Substitutions in a nanobody against a 2Fe-2S ferredoxin

Target, a 2Fe-2S ferredoxin from Cytophagales: MPKITIKNLNNQEVDLYDPNKSVLQHLGEAYIDWMQACGGKGRCTTCAMVVHNGTQYLNVLTAAEEKFKNLGRLNSNQRLACQCVASGDIVISTPEKYQLPHVNYSDN

Starting nanobody, numbered sequentially along the chain, as is the target: QVQLQESGGGLVQSGGSLRLSCAASRNISDYVWIGWYRQAPGNQRELVASILFSGRAYYVDSVKGRFTISRDIAENTVYLQMNSLNPEDTAVYYCKGLLLRDDDAESYWGKGTQVTVSS

Predicted structure:
Amino acid sequence: MPKITIKNLNNQEVDLYDPNKSVLQHLGEAYIDWMQACGGKGRCTTCAMVVHNGTQYLNVLTAAEEKFKNLGRLNSNQRLACQCVASGDIVISTPEKYQLPHVNYSDN
Amino acid sequence: QVQLQESGGGLVQSGGSLRLSCAASRNISDYVWIGWYRQAPGNQRELVASILFSGRAYYVDSVKGRFTISRDIAENTVYLQMNSLNPEDTAVYYCKGLLLRDDDAESYWGKGTQVTVSS
């Protein structure tokens, strides 16, 4: 079973059990606090994730992601968790800009 | 240009109450979160309470049951109601918010308001 590893949440692992659900949906169902100001609809960048490993297992950039990349709002190493479906293991982190004030992030 | 402005600090006796206000110049609904922090002399600034765009609130253990964070969308203001104050609550209180503006997000600090609790 593919897994999400969240580097800056102490390498916490989340199972990718449903190939039709987004990375953001998997995080939410595992009770991982992840920012999503637009409710995961691709209308903002607050659900961004830094992808450290496993980019080859993600779908191609969506139109929403291309828009934000062209506007300079999405870095080359970032994807929107609400727009991504993963078919293999990925290693991600919460970008510093979108870290929640009550969550204790790790440095690893 | 001032984005967040605190008020409501002052001198109060132990056991007393104060309500701090953090007034926003932009629509408060555009903030992903707003939080209250405090800094006592010689210490680092520390989170006290936060409120997310959803209305969900978080409190540090030392203030749970005594402090309440709330927001008033019509007044564009976040409040910190502080009850059962003690001298250890003495600090400069700051509000901080992450504003979602167009397709970017940026955090802002207020200037701070002094709270002094006498024994």

All structures and binding changes described here were computed from a model of each variant's interface, and none was measured.

The first step was S50G in the nanobody's CDR2, where the serine lay against target P101. Predicted binding was unchanged, so the starting design remained the parent. Glycine made no lasting contact and the pose shifted: binder W33 reached target H102 and binder L52 reached target D33, while some other contacts lapsed. The serine side chain seemed dispensable.

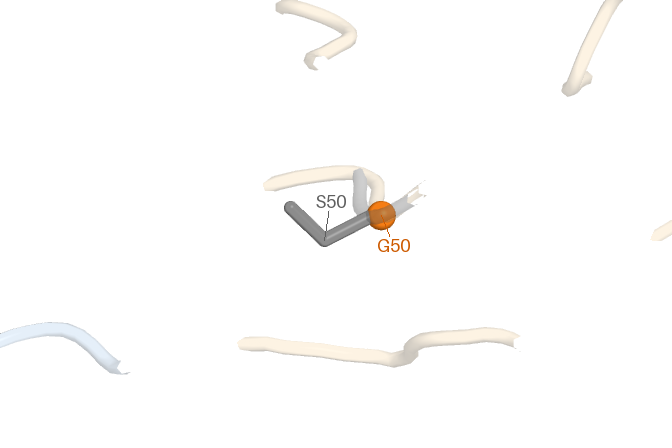
S50G, with no target residue near enough to draw; in the close-ups the old side chain is gray, the new one orange and target residues blue. Here and below, any dashes link polar atoms that lie close in one sampled model; only those that persist from model to model count as bonds in the text.

Next came L98E in CDR3, replacing a leucine that rested on target M35. Predicted affinity rose, and this variant became the parent. Glutamate kept the M35 contact, binder V32 and L100 met target A37, and binder L52 met target H102, although binder S50 and F53 left their earlier partners. The glutamate formed no salt bridge, so the benefit may have come from the way the surrounding loops settled.

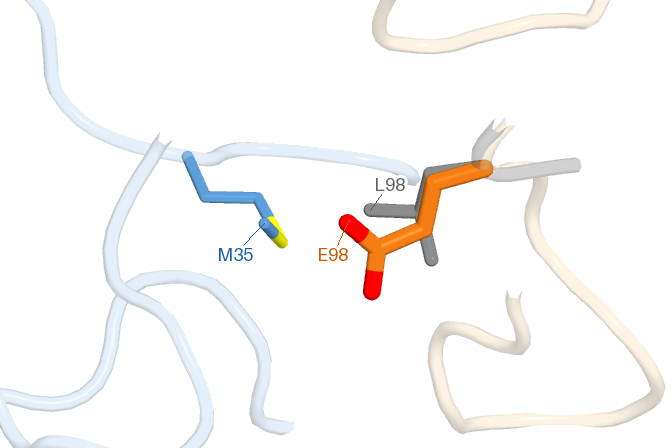
L98E beside target M35.

Y58F removed the hydroxyl from a CDR2 tyrosine that leaned on target H102. The substitution was predicted to be harmless, but it offered no gain and was not kept. Phenylalanine held the same contact, suggesting that the ring mattered more than the hydroxyl. A contact between binder F53 and target Q36 disappeared at no apparent cost.

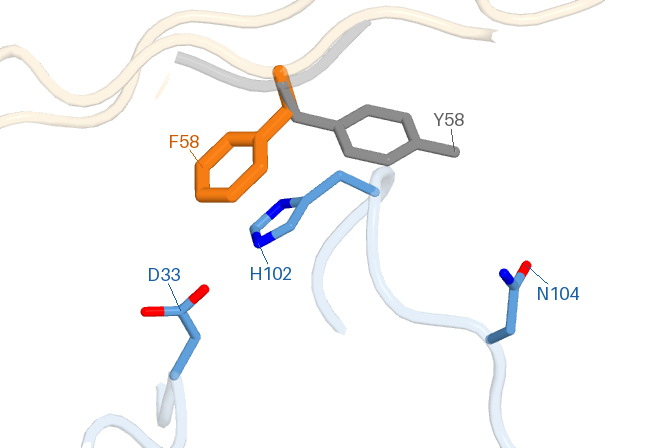
Y58F with target D33, H102 and N104.

S50F put a large aromatic group in place of the CDR2 serine, which in this parent only grazed target H102. The modelled interface deteriorated severely, and the variant could not be placed reliably on the target. Since glycine had been tolerated, a likely explanation was too little room for a ring beside target P101 and H102.

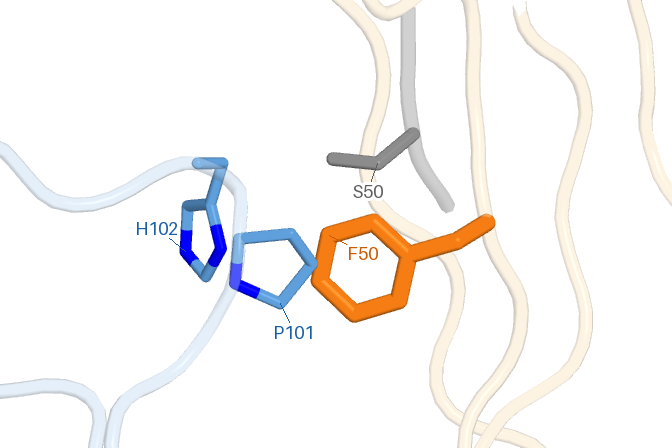
S50F with target P101 and H102.

In CDR3, L100V shortened a leucine that lay across target A37, C38 and C44. This variant was expected to be a weaker binder. Valine touched target T46 instead. Binder D102 gained a salt bridge to target R73, but binder D103 and D104 each lost a contact with that arginine, and binder E98 left target M35. The shorter, beta-branched side chain probably could not reach the same surface, which unsettled the rest of the loop.

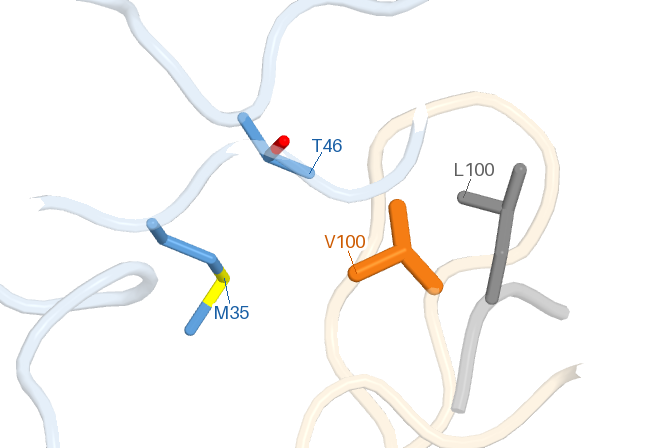
L100V with target M35 and T46.

The following step, F53I, replaced a CDR2 phenylalanine that touched target Q36. Predicted affinity fell. Isoleucine found no regular partner, and binder V32, E98 and L100 lost contacts with target A37, M35 and C38, respectively. The Q36 contact had vanished harmlessly with Y58F, so its loss alone was a poor explanation, and the wider loosening may have mattered more.

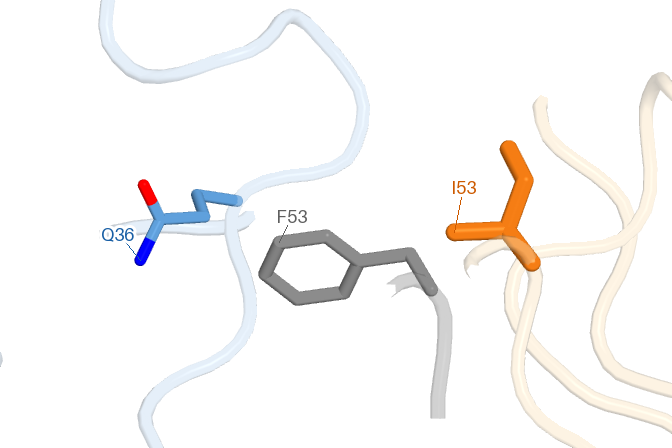
F53I beside target Q36.

S50T, Y58N, E98T and D104E were then made together. In the parent, S50 and Y58 lay by target H102 and E98 against target M35. D104, in CDR3, formed salt bridges with target R73 and K97, hydrogen-bonded to target Y98, and nestled against R73 and Y98. Predicted binding was greatly reduced, and no dependable pose emerged. Removing the ring at 58 or lengthening the closely fitted aspartate could have been responsible, but the effects could not be separated.

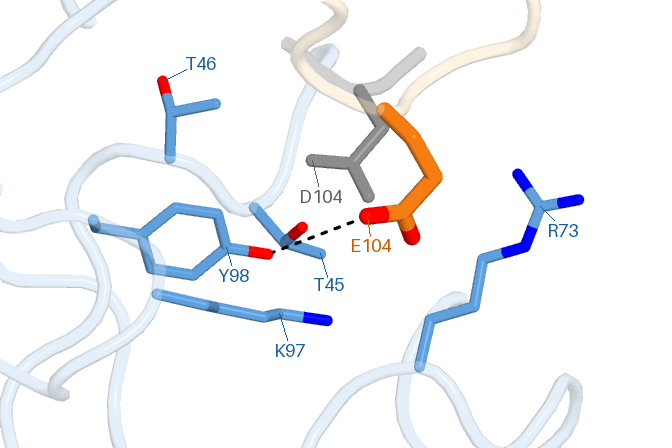
D104E with target T45, T46, R73, K97 and Y98.

Y58I exchanged the tyrosine against target H102 for a branched aliphatic residue. It was predicted to be very harmful, leaving the binder's placement uncertain. Set beside the tolerated phenylalanine, this suggested that hydrophobicity was not enough, and that the target histidine favored a flat ring as its neighbor.

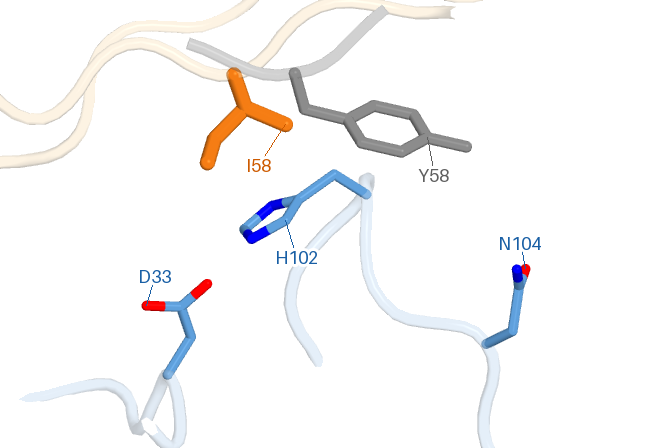
Y58I with target D33, H102 and N104.

E98K reversed the charge of the CDR3 residue resting on target M35. The modelled interface deteriorated. Lysine still touched M35 and hydrogen-bonded to the backbone of target K97, and binder D103 gained a backbone hydrogen bond with target T45. However, binder L100 lost target C38 and C44, and binder F53 lost target Q36. A positive charge may have been unwelcome so near K97, and the new hydrogen bonds evidently did not compensate.

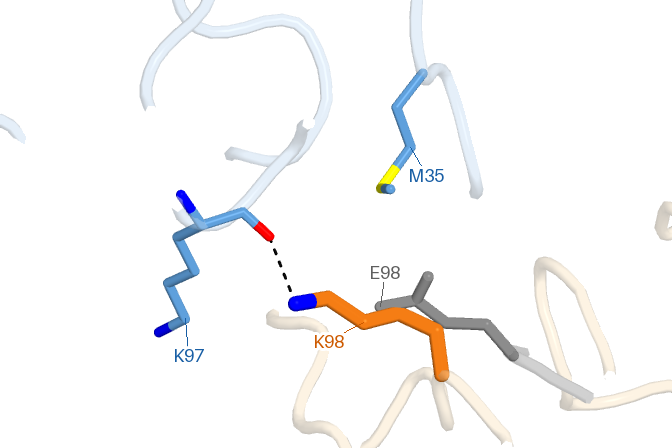
E98K with target M35 and K97.

D103T altered a CDR3 aspartate that touched target F68 and held target R73 through both a salt bridge and a backbone hydrogen bond. Predicted affinity rose sharply, and the variant became the parent, now carrying E98 and T103. Threonine kept the F68 contact and the backbone bond to R73, replaced the salt bridge with a hydrogen bond, and added a backbone-to-backbone bond with target T45. A small, neutral residue with a methyl group plausibly suited the spot beside an aromatic ring better than a carboxylate did. Giving up a salt bridge need not be costly when the replacement can still hydrogen-bond.

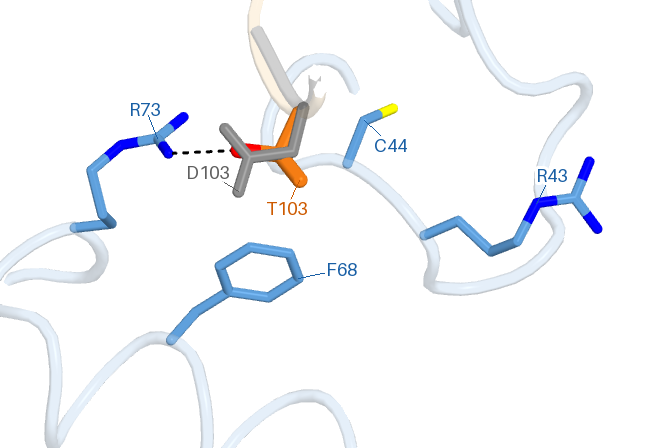
D103T with target R43, C44, F68 and R73.

The next step combined R56Y and Y58R in CDR2 with E98M and L100I in CDR3. R56 had formed a salt bridge with target D33, while Y58 hydrogen-bonded to D33 and lay against target H102. E98 touched target M35, and L100 covered target A37, C38 and C44. The variant was expected to be a much weaker binder, and its pose was unresolved. No single cause could be assigned, though the loss of the ring at 58 and a beta-branched residue at 100 both echoed earlier setbacks.

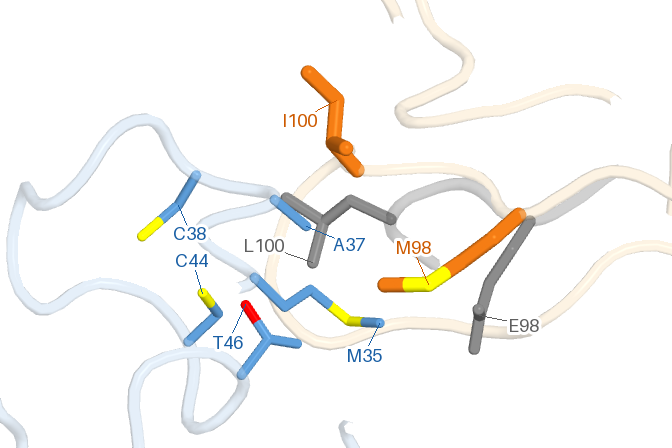
L100I and E98M with target M35, A37, C38, C44 and T46.

Another combination spanned all three CDRs: V32T, S50R, D102G and A105P. V32 had rested on target A37. The others made only glancing contacts, S50 with target H102, D102 with target R43, and A105 with target M35 and T46. Predicted affinity fell steeply, with no trustworthy model of the complex. Arginine may have crowded position 50 as phenylalanine seemed to, and glycine and proline could have reshaped CDR3, but none was tested alone.

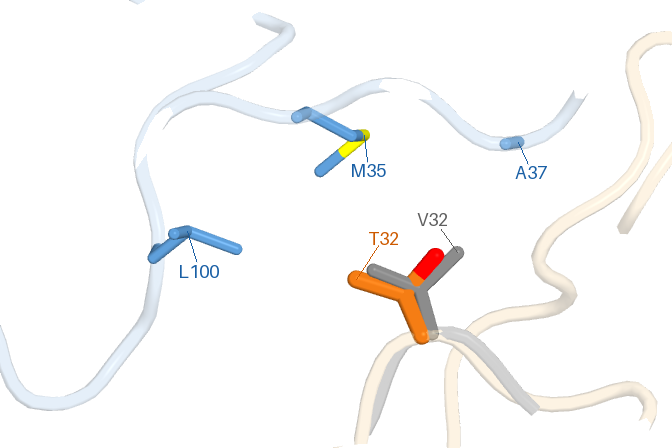
V32T with target M35, A37 and L100.

F53S, S54D and Y58F in CDR2 were then joined with E98N in CDR3. In this parent, neither F53 nor S54 consistently touched the target, Y58 engaged target D33 and H102, and E98 lay on target M35. Predicted binding was improved, and all four substitutions passed into the new parent. S53 and D54 stayed clear of the target, F58 kept the H102 contact, and N98 only brushed M35. Binder E106 gained a salt bridge with target K97, while binder V32 lost target A37 and binder L100 lost target C38 and C44. The new salt bridge may have helped, as may a more polar CDR2 surface, but no one substitution could take the credit.

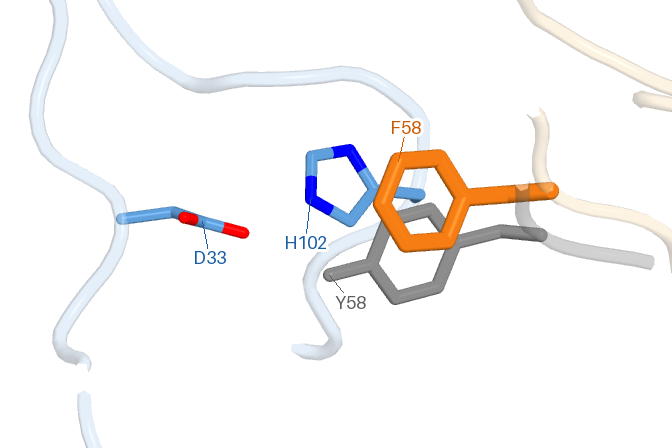
Y58F with target D33 and H102.

W33M replaced the CDR1 tryptophan that sat against target P101. The substitution was predicted to be highly damaging, and the binder no longer had a well-defined position. Proline rings often stack on aromatic faces, and a flexible methionine probably could not supply that broad, rigid platform.

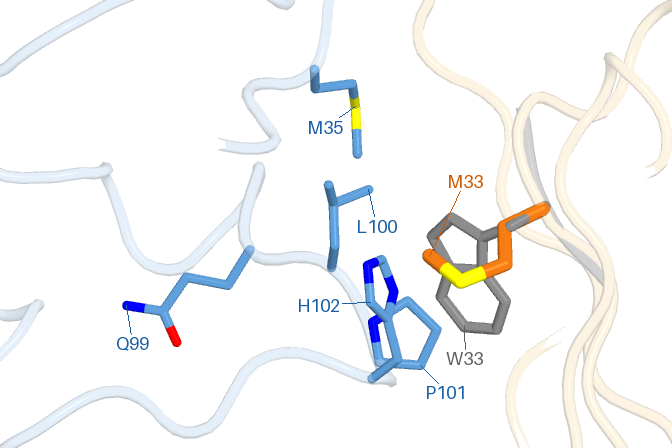
W33M with target M35, Q99, L100, P101 and H102.

D104G removed the CDR3 side chain that bridged target R73 and K97 and hydrogen-bonded to target Y98. Predicted binding dropped by a large margin. Glycine merely skimmed these residues, and the damage spread: binder T103 lost target F68 and its backbone-to-backbone bond with target T45, and binder L100 left target A37. New contacts from binder D102 and A105 did not make up for it. The aspartate appeared both to complement a positively charged patch and to hold the loop in place.

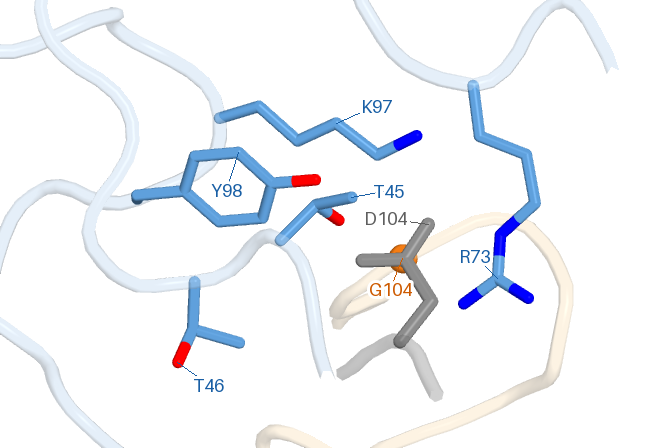
D104G with target T45, T46, R73, K97 and Y98.

F58H placed a smaller, more polar ring at the CDR2 position facing target H102. Predicted affinity stayed about level, and the parent was retained. Histidine preserved the contact, consistent with a preference for an aromatic ring of almost any polarity.

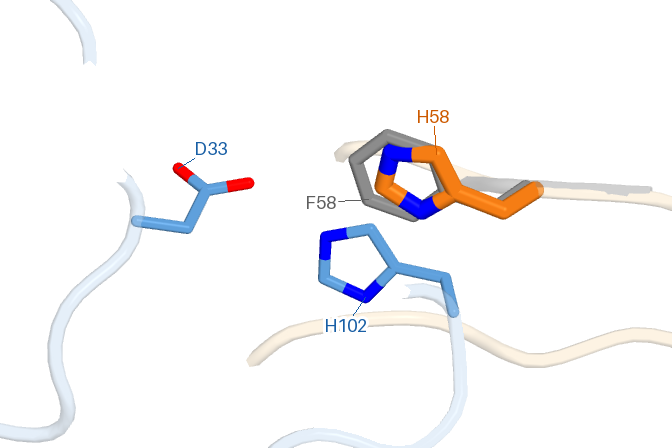
F58H with target D33 and H102.

The best design overall carried F53S, S54D, Y58F, L98N and D103T. It was expected to be a much stronger binder than the starting nanobody, and its interface was modelled with confidence.

Its sequence: QVQLQESGGGLVQSGGSLRLSCAASRNISDYVWIGWYRQAPGNQRELVASILSDGRAFYVDSVKGRFTISRDIAENTVYLQMNSLNPEDTAVYYCKGNLLRDTDAESYWGKGTQVTVSS

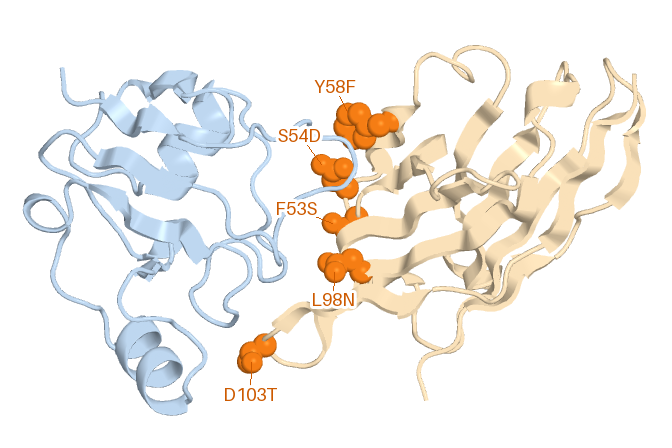
The final complex, with the target in pale blue, the binder in pale orange and side chains that differ from the start as orange spheres.

Taken together, the predictions favored a binder that held two regions of this ferredoxin. At target R73, K97 and Y98, they favored aspartate at binder 104, accompanied by a salt bridge from binder E106 to K97. Next door at 103, they preferred threonine to aspartate, lying against target F68 and hydrogen-bonding to target T45 and R73. At target P101 and H102, they favored tryptophan at binder 33, an aromatic ring at 58 and a small residue at 50, with binder L47 and L52 alongside. Leucine at binder 100 suited the surface near target A37, and binder R56 paired with target D33, although R56 was never changed alone. Position 98 accommodated glutamate or asparagine.

The predictions argued against bulk at 50, an aliphatic residue at 58, methionine at 33, isoleucine at 53, lysine at 98, valine at 100 and removal of the side chain at 104.